# Tracing a nanobody across an ATP-cone domain

A tyrosine flanked by two acidic residues marks one end of a helix in the target, an ATP-cone domain-containing protein from Culicoidibacter larvae. A nanobody (VHH) directed at this surface was altered in successive trials. Every structure and outcome here was a computational prediction, with nothing measured at the bench.

Target sequence: MSLTVYYHEVIKRDGLRERFDVIKIVNAIQKAAWATGTELDYEVVQQKITAPIERAVTERAMQVEEIQDMVEVALMQEYPKVAKAYILYRDTRNRERAKREAAREQNR

Starting nanobody: QVQLVETGGGLVQPGGSLRLSCTASGFNFRFFAMTWYRQAPGKQRELVAVIRTSGGSTNYTDSVRGRFTISRDNTKNMVYLQMNSLKPEDTAVYYCNVGSSGSWGQGTQVTVSS

Modelled complex:
């Protein structure tokens, strides 16, 4: 059976498309794990978290927020303390982004 | 910064062997499945082989199964592709990659010709 070259694309909040990058996902998870003092198991992260997401993005273009939701669900199942830190970090980033967007609209 | 550096390509006769190496840096290598891709002139880049984080699970495109072996060394952040029984149709630029990442190296040329 021939392997197929996968097109992995995500739709950013601004509607622009970019290539899916699993390294960014793992980096964010590691930041959250570090904040909680958690040591991640490489096989668990690959098998339970990143592989399911990678399979999903091969089926269709996905929004960044959908991918983040999948990370949170998988983290809650495998590393609940890390999931909490991840969710809080995401919420902080979303609030900061909303403030910058509001400032840009006022300056137009 | 993610960097992937492929080496070990060259000119070889049909039936010959080559071993490709890939040095990975700028990310935590052990978390990721690693892949080899190849691109022949005028063709799209195709996936050749994949290896999971611990090295225990591998898969290959049908045209190379039984001839190519992917392996990894997690202590050196390296991925290898042992290519045996090479054929002219294996001629391509070979790239390693972190499966679903957007980062590519320069690749290494493999030419199988009399």
């Amino acid at each position: 059976m021939s392997l197929t070259v996968y097109y992995h694309e995500v739709i950013k909040r601004d509607g622009l498309r970019e290539r899916f990058d699993v390294i960014k996902i793992v980096n964010a998870i590691q930041k959250a794990a570090w904040a909680t003092g958690t040591e991640l198991d490489y096989e668990v992260v690959q098998q339970k978290i990143t592989a399911p997401i990678e399979r999903a993005v091969t089926e269709r273009a996905m929004q960044v927020e959908e991918i983040q939701d999948m990370v949170e669900v998988a983290l809650m199942q495998e590393y609940p303390k890390v999931a909490k830190a991840y969710i809080l970090y995401r919420d902080t980033r979303n609030r900061e982004r909303a403030k910058r967007e509001a400032a840009r609209e006022q300056n137009r | 910064q993610v960097q992937l550096v492929e080496t070990g390509g060259g000119l070889v006769q049909p039936g010959g062997s080559l071993r490709l190496s890939c040095t990975a840096s700028g990310f935590n290598f052990r978390f990721f499945a690693m892949t080899w891709y190849r691109q022949a002139p005028g063709k799209q880049r195709e996936l050749v082989a994949v290896i999971r984080t611990s090295g225990g699970s591998t898969n290959y495109t049908d045209s190379v199964r039984g001839r190519f072996t992917i392996s990894r060394d997690n202590t050196k952040n390296m991925v290898y592709l042992q290519m045996n029984s090479l054929k002219p149709e294996d001629t391509a630029v070979y790239y390693c990659n972190v499966g679903s990442s957007g980062s590519w190296g320069q690749g290494t040329q493999v030419t199988v010709s009399s």

Numbering runs sequentially along each chain, without an antibody scheme. Substitutions always belong to the binder, and each trial was built on, and compared with, the best design so far.

At the start, the binder's CDR1 lay against target V22, I23, V26 and Y42. CDR2 met target E43, Q46 and Q47, while CDR3 reached target F20, V22, I23 and E54.

## Trial 1: N28K, R30K, R52W

N28K and R30K in CDR1, with R52W in CDR2, were predicted to diminish binding sharply. N28 had grazed target Q30, R30 had rested on target Y42, and R52 on target Q47. The variant had no reliable pose, so the loss could not be assigned to any one substitution.

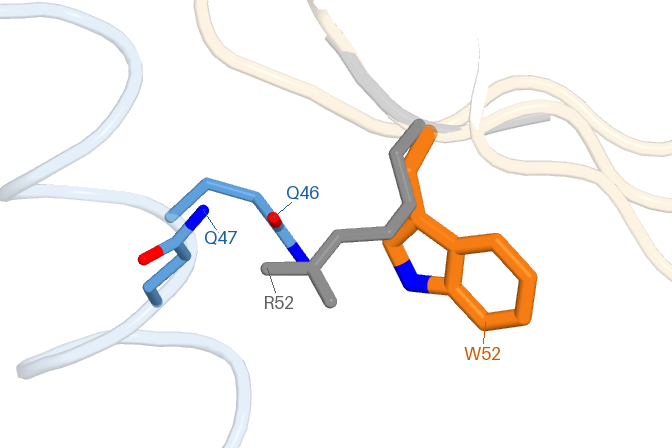
R52W near target Q46 and Q47, overlaid on the earlier pose, with the old side chain gray, the new one orange and target residues blue. Here and below, any dashes link polar atoms that lie close in one sampled model; the text goes by what most predictions agree on, which may be fewer bonds.

## Trial 2: F31Y, S101G

Pairing F31Y in CDR1 with S101G in CDR3 ranked far lower. F31 had nestled among target V26, Q30, L40, Y42 and V45, and S101 against target I23. No convincing complex emerged. A hydroxyl may fit that largely nonpolar patch poorly, or glycine may have loosened CDR3.

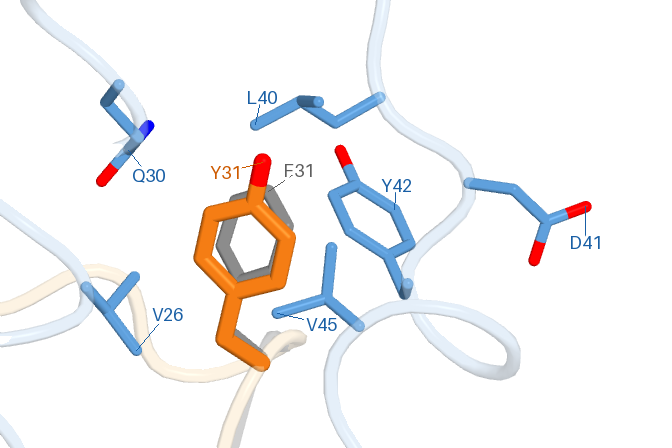
F31Y overlaid on the earlier pose, among target V26, L40, Y42 and V45.

## Trial 3: F31V, S54E, G102A

With F31V, S54E in CDR2 and G102A in CDR3, predicted affinity was much lower and the pose uncertain. Valine shortened the side chain in F31's patch. S54 had hydrogen-bonded to target E43, which glutamate might repel, while G102 had only brushed target R19 and F20. These effects could not be separated.

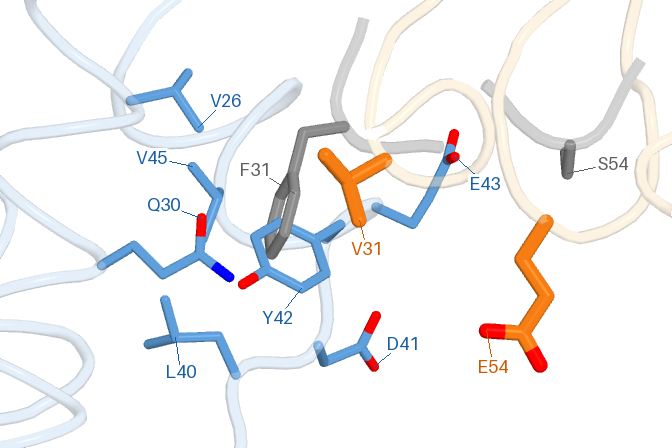
F31V and S54E with target V26, Y42, E43 and V45.

## Trial 4: F32D

F32D, in CDR1, was predicted to be severely damaging. The phenylalanine had covered target V22, I23 and V26, and without it the model found no dependable pose. Aspartate probably failed because it offered a charge to nonpolar side chains that could not replace its surrounding water.

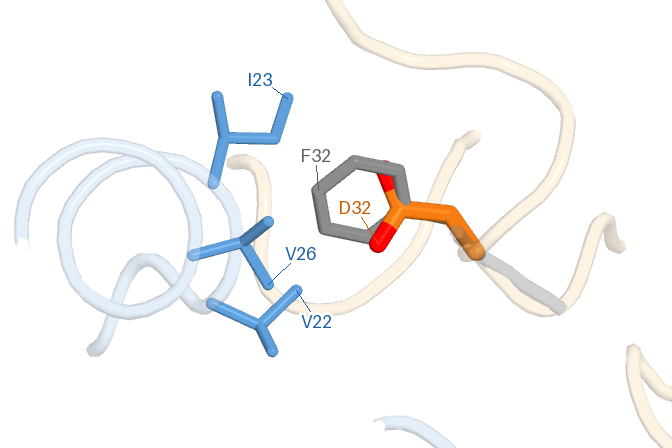
F32D overlaid on the earlier pose, facing target V22, I23 and V26.

## Trial 5: A33Q, G56S

A33Q in CDR1 and G56S in CDR2 together ranked higher, and both were carried forward. Residue 33 only skimmed target Q46 before and after, and residue 56 had no consistent target contact in either form. The contacts did not explain the gain.

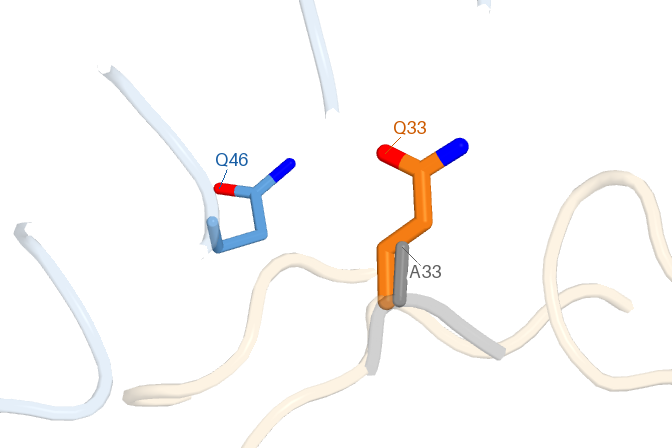
A33Q beside target Q46.

## Trial 6: S100I, S101I

The CDR3 pair S100I and S101I was strongly disfavored by the calculation. S100 had lain against target F20 and hydrogen-bonded to target E54, while S101 touched target I23. The variant could not be placed with confidence. Isoleucine's branched, nonpolar side chain may have crowded the loop, and could not replace serine's hydrogen bond.

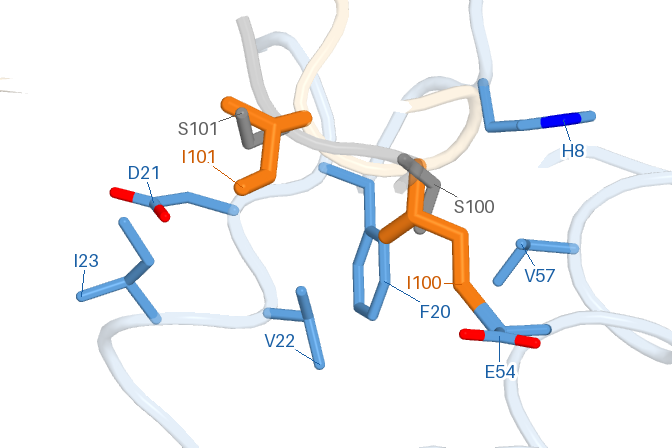
S100I and S101I near target F20, I23 and E54.

## Trial 7: F31I

On its own, F31I was predicted to diminish binding greatly. The CDR1 contacts around target V26, L40, Y42 and V45 gave way to an unreliable pose. Since isoleucine is also hydrophobic, the patch appeared to need the reach or flat shape of the phenyl ring.

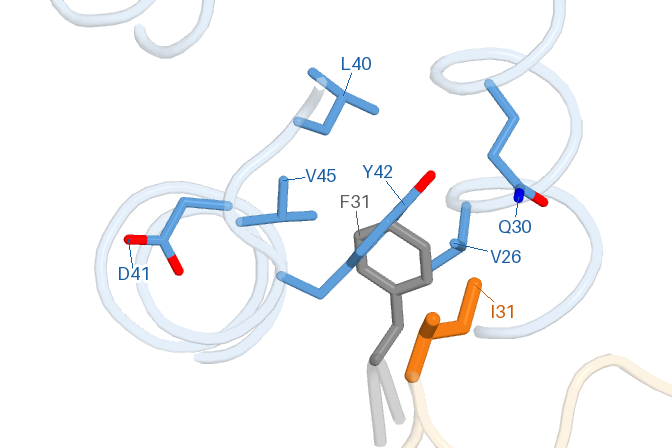
F31I among target V26, L40, Y42 and V45.

## Trial 8: S101D

Predicted affinity was far lower with S101D. This CDR3 residue left target I23 and only grazed target Y7, R19 and F20, suggesting a shifted pose. Binder R52 gained contact with target Q46, which did not compensate. The new charge may have been unwelcome beside nonpolar I23 and acidic D21 of the target.

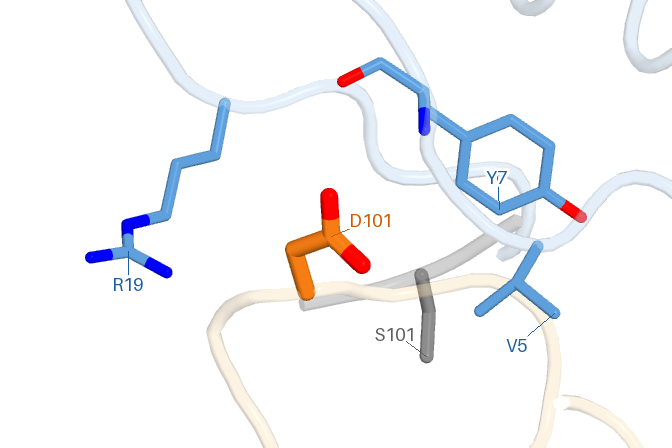
S101D near target V5, Y7 and R19, with the old binder laid onto the new pose.

## Trial 9: G99R

G99R, in CDR3, was predicted to boost binding and was kept. Glycine had scarcely reached target E54, whereas arginine hydrogen-bonded to the backbone of target S2. Binder Q33 also settled on target Q46, binder R52 on target E43, and binder N59 bonded to the backbone of target M1. The long side chain may have helped secure the target's N-terminus.

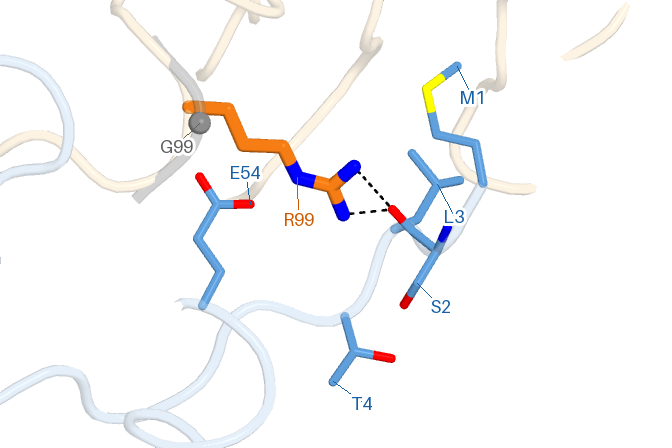
G99R with target M1, S2, L3, T4 and E54.

## Trial 10: T53N

The calculation favored T53N in CDR2, which joined the best design so far. Asparagine stayed against target Q46 but lacked threonine's hydrogen bond to target E43. Binder Q33 lost its packing on target Q46, and binder R52's packing and S54's backbone bond with target E43 also disappeared. These losses left the improvement unexplained.

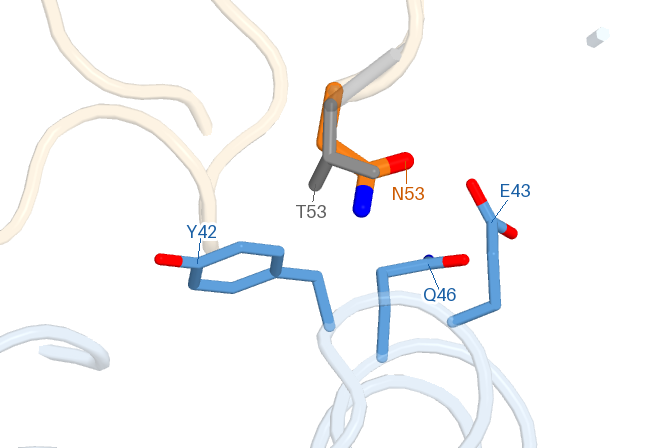
T53N near target Y42, E43 and Q46.

## Trial 11: R30Y, S101R

Combining R30Y in CDR1 with S101R in CDR3 ranked much lower. R30 had leaned on target Y42, and S101 by now hydrogen-bonded to target D21 while touching target I23. No trustworthy pose remained. Arginine may have been too large for serine's place, though R30Y could equally have been responsible.

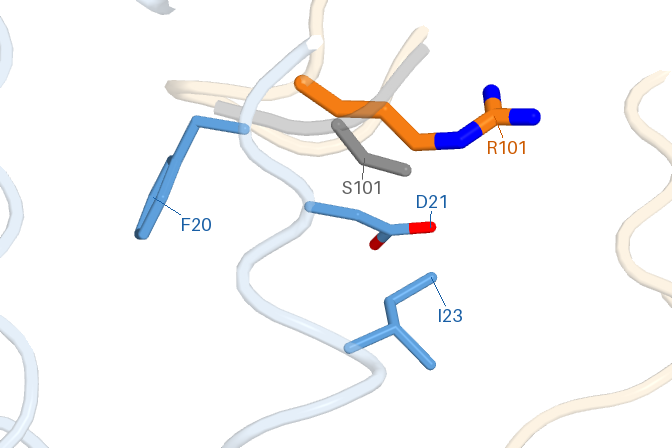
S101R near target F20, D21 and I23.

## Trial 12: S54R

S54R, in CDR2, was predicted to be highly damaging. Serine had been only lightly touching target E43, whereas arginine packed against it and formed a salt bridge. The contacts did not account for the drop, a reminder that an attractive charge pair need not improve the whole interface.

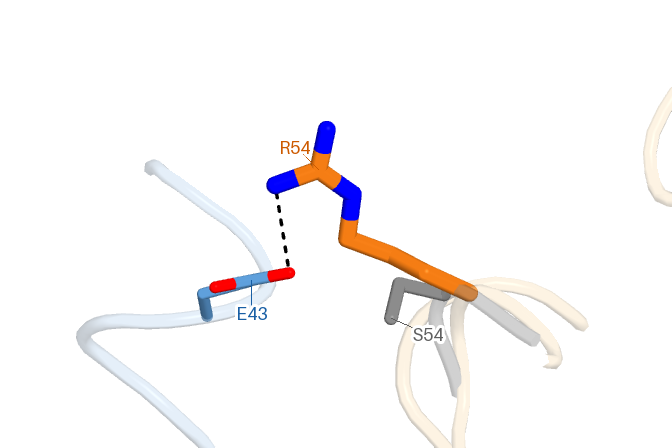
S54R beside target E43.

## Trial 13: R52Y

R52Y left predicted affinity far lower. Both side chains at this CDR2 position lay against target M1, but only arginine formed a salt bridge with target E43. Binder N53 meanwhile traded packing on target Q46 for a hydrogen bond. Losing the charge pair was the likely cost, and tryptophan in trial 1 would have lacked that charge too.

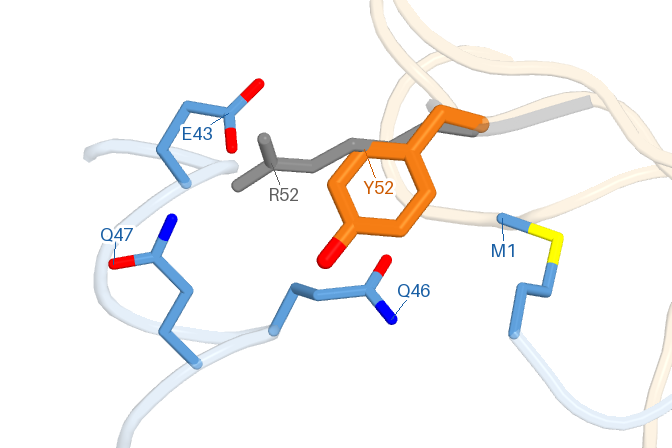
R52Y with target M1, E43, Q46 and Q47.

## Trial 14: I51T

I51T, in CDR2, was predicted to be tolerated, with little change, and was not kept. Isoleucine and threonine each only brushed target M1, so the added polarity probably had little to act on.

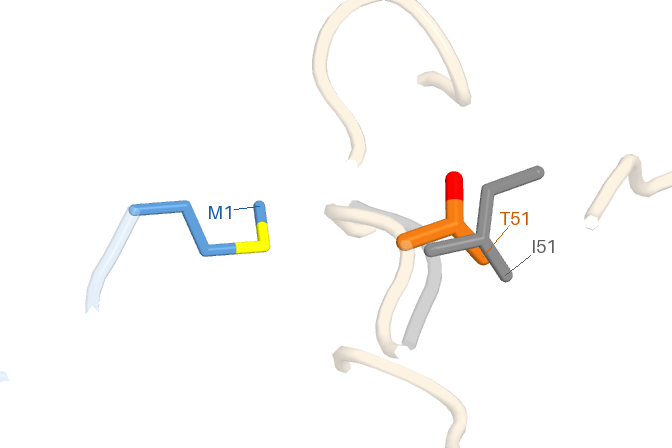
I51T near target M1.

## Trial 15: F31T

The calculation heavily disfavored F31T. The CDR1 ring had still been seated among target V26, Q30, L40, Y42 and V45, and threonine yielded no credible pose. Small and polar, it presumably left the patch unfilled, consistent with the other replacements shorter than phenylalanine.

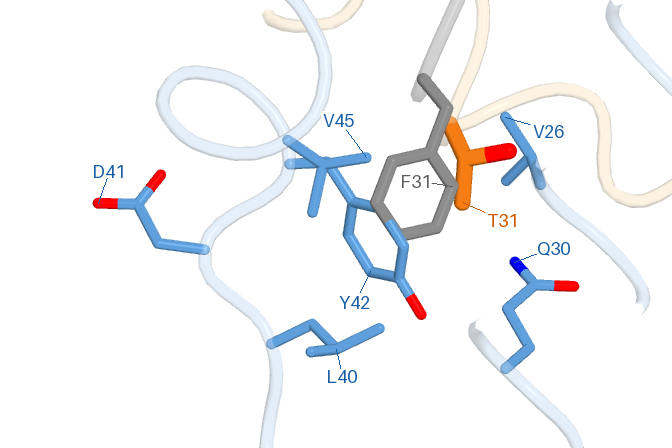
F31T among target V26, L40, Y42 and V45.

## Trial 16: T58F

T58F, in CDR2, ranked about the same, so threonine stayed. Either side chain made only glancing contact with target M1. The added ring apparently found no target surface to cover.

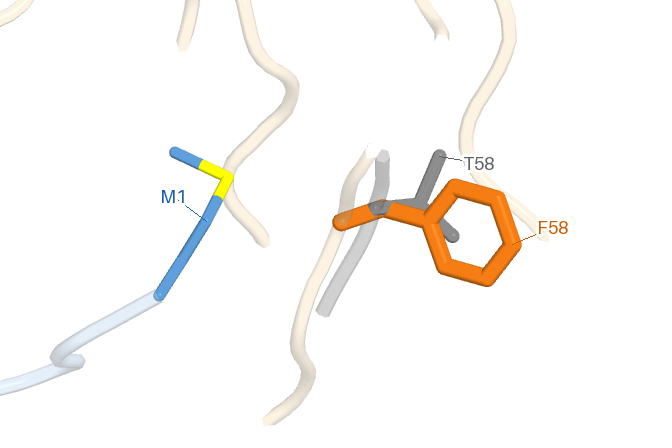
T58F near target M1.

## Trial 17: N97F

N97F, at the base of CDR3, was predicted to diminish binding steeply. Asparagine had made no steady contact with the target, yet the variant lacked a reliable pose. The contacts offered no explanation, although a bulky ring might have disturbed the loop's shape.

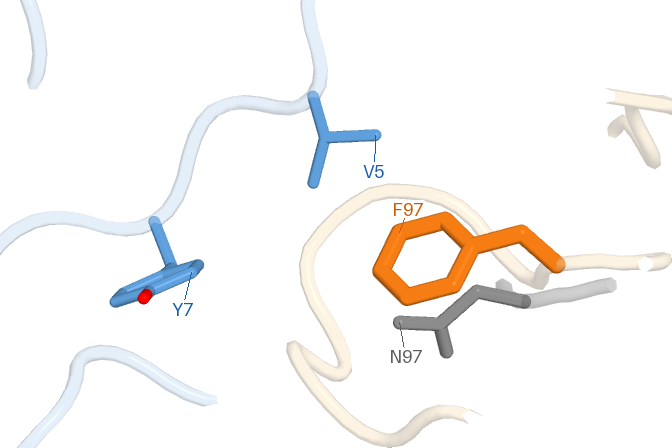
N97F with target V5 and Y7.

## Trial 18: N28D, S100N, G102T

N28D in CDR1, with S100N and G102T in CDR3, was predicted to be advantageous, and all three were retained. Where N28 had merely grazed the target, D28 packed on and hydrogen-bonded to target Y42. N100 kept serine's contact with target F20 and backbone bond to target V22, and added a hydrogen bond to target E54. Unlike glycine, T102 pressed against target R19 and D21, bonding to the latter.

Elsewhere, binder R30 gained a hydrogen bond to target Y42. Framework Q44 met target T4, and framework R45 paired backbones with target V5, while binder V50, R52 and N59 let go of target M1. The new polar contacts plausibly helped, but no substitution could be credited alone.

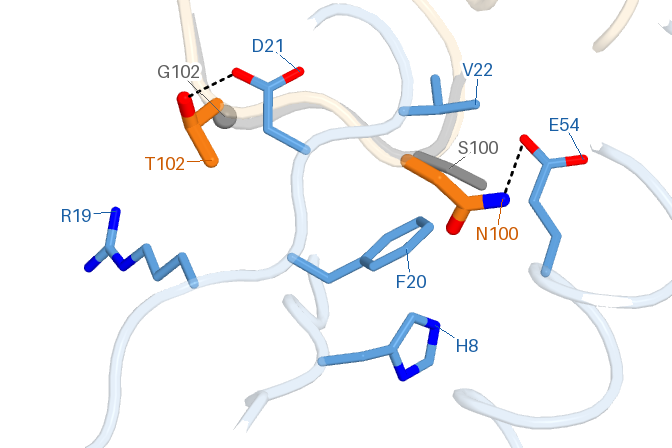
S100N and G102T with target R19, F20, D21, V22 and E54.

## Trial 19: R99K, N100I

The CDR3 substitutions R99K and N100I ranked far lower, with no dependable pose. R99 had by then only skimmed target V22 and E54, while N100 hydrogen-bonded to both. As in trial 6, isoleucine removed a polar partner for target E54, but in neither trial was it tested alone.

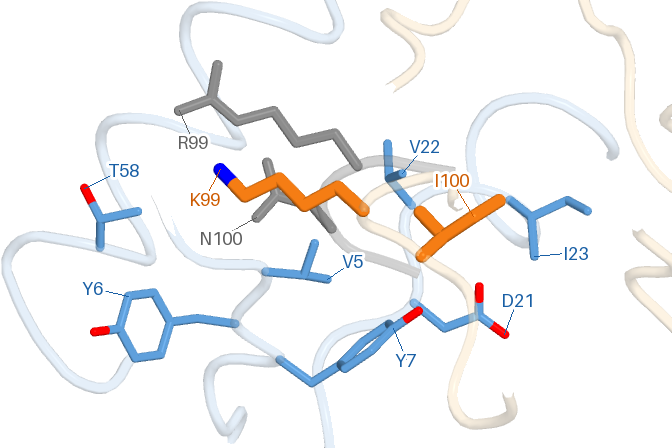
R99K and N100I near target Y7, D21, V22 and I23.

## The resulting design

The best design overall came from trial 18 and carried N28D, A33Q, T53N, G56S, G99R, S100N and G102T. It ranked far higher than the starting nanobody, with a confidently predicted interface.

Final nanobody: QVQLVETGGGLVQPGGSLRLSCTASGFDFRFFQMTWYRQAPGKQRELVAVIRNSGSSTNYTDSVRGRFTISRDNTKNMVYLQMNSLKPEDTAVYYCNVRNSTSWGQGTQVTVSS

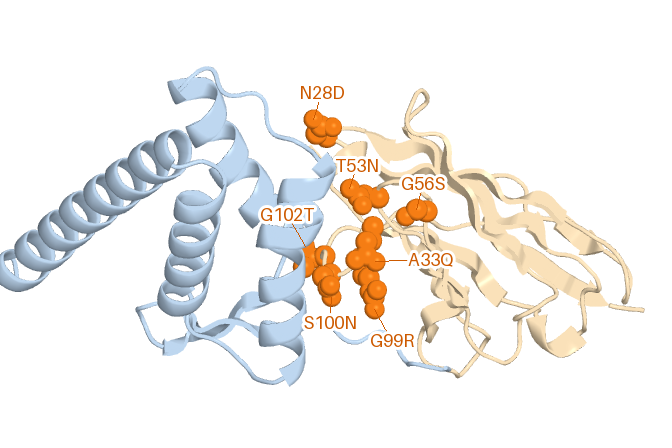
The whole final complex, with the target pale blue, the binder pale orange and side chains that differ from the start as orange spheres.

## What this target wants from a binder

The predictions favor a nonpolar core, with binder F31 against target V26, L40, Y42 and V45, and binder F32 over target V22, I23 and V26. Binder V2, F27 and V98 also cover target I23, while framework Y37, Q44 to L47 and W104 hold the target's N-terminal stretch.

Around that core, they favor polar partners: binder D28 and R30 for target Y42, and a positive R52 for target E43, supported by N53 and S54. In CDR3, they favor arginine over glycine at 99, and compact hydrogen-bonding residues at 100 to 102 facing target E54 and D21. The evidence for D28, N100 and T102 applies only to the group.

The calculations argue against smaller side chains at binder position 31, aspartate at 32 or 101, tyrosine at 52, arginine at 54 and phenylalanine at 97. Isoleucine at 100 is suspect, while the changes tried at 51 and 58 made little predicted difference.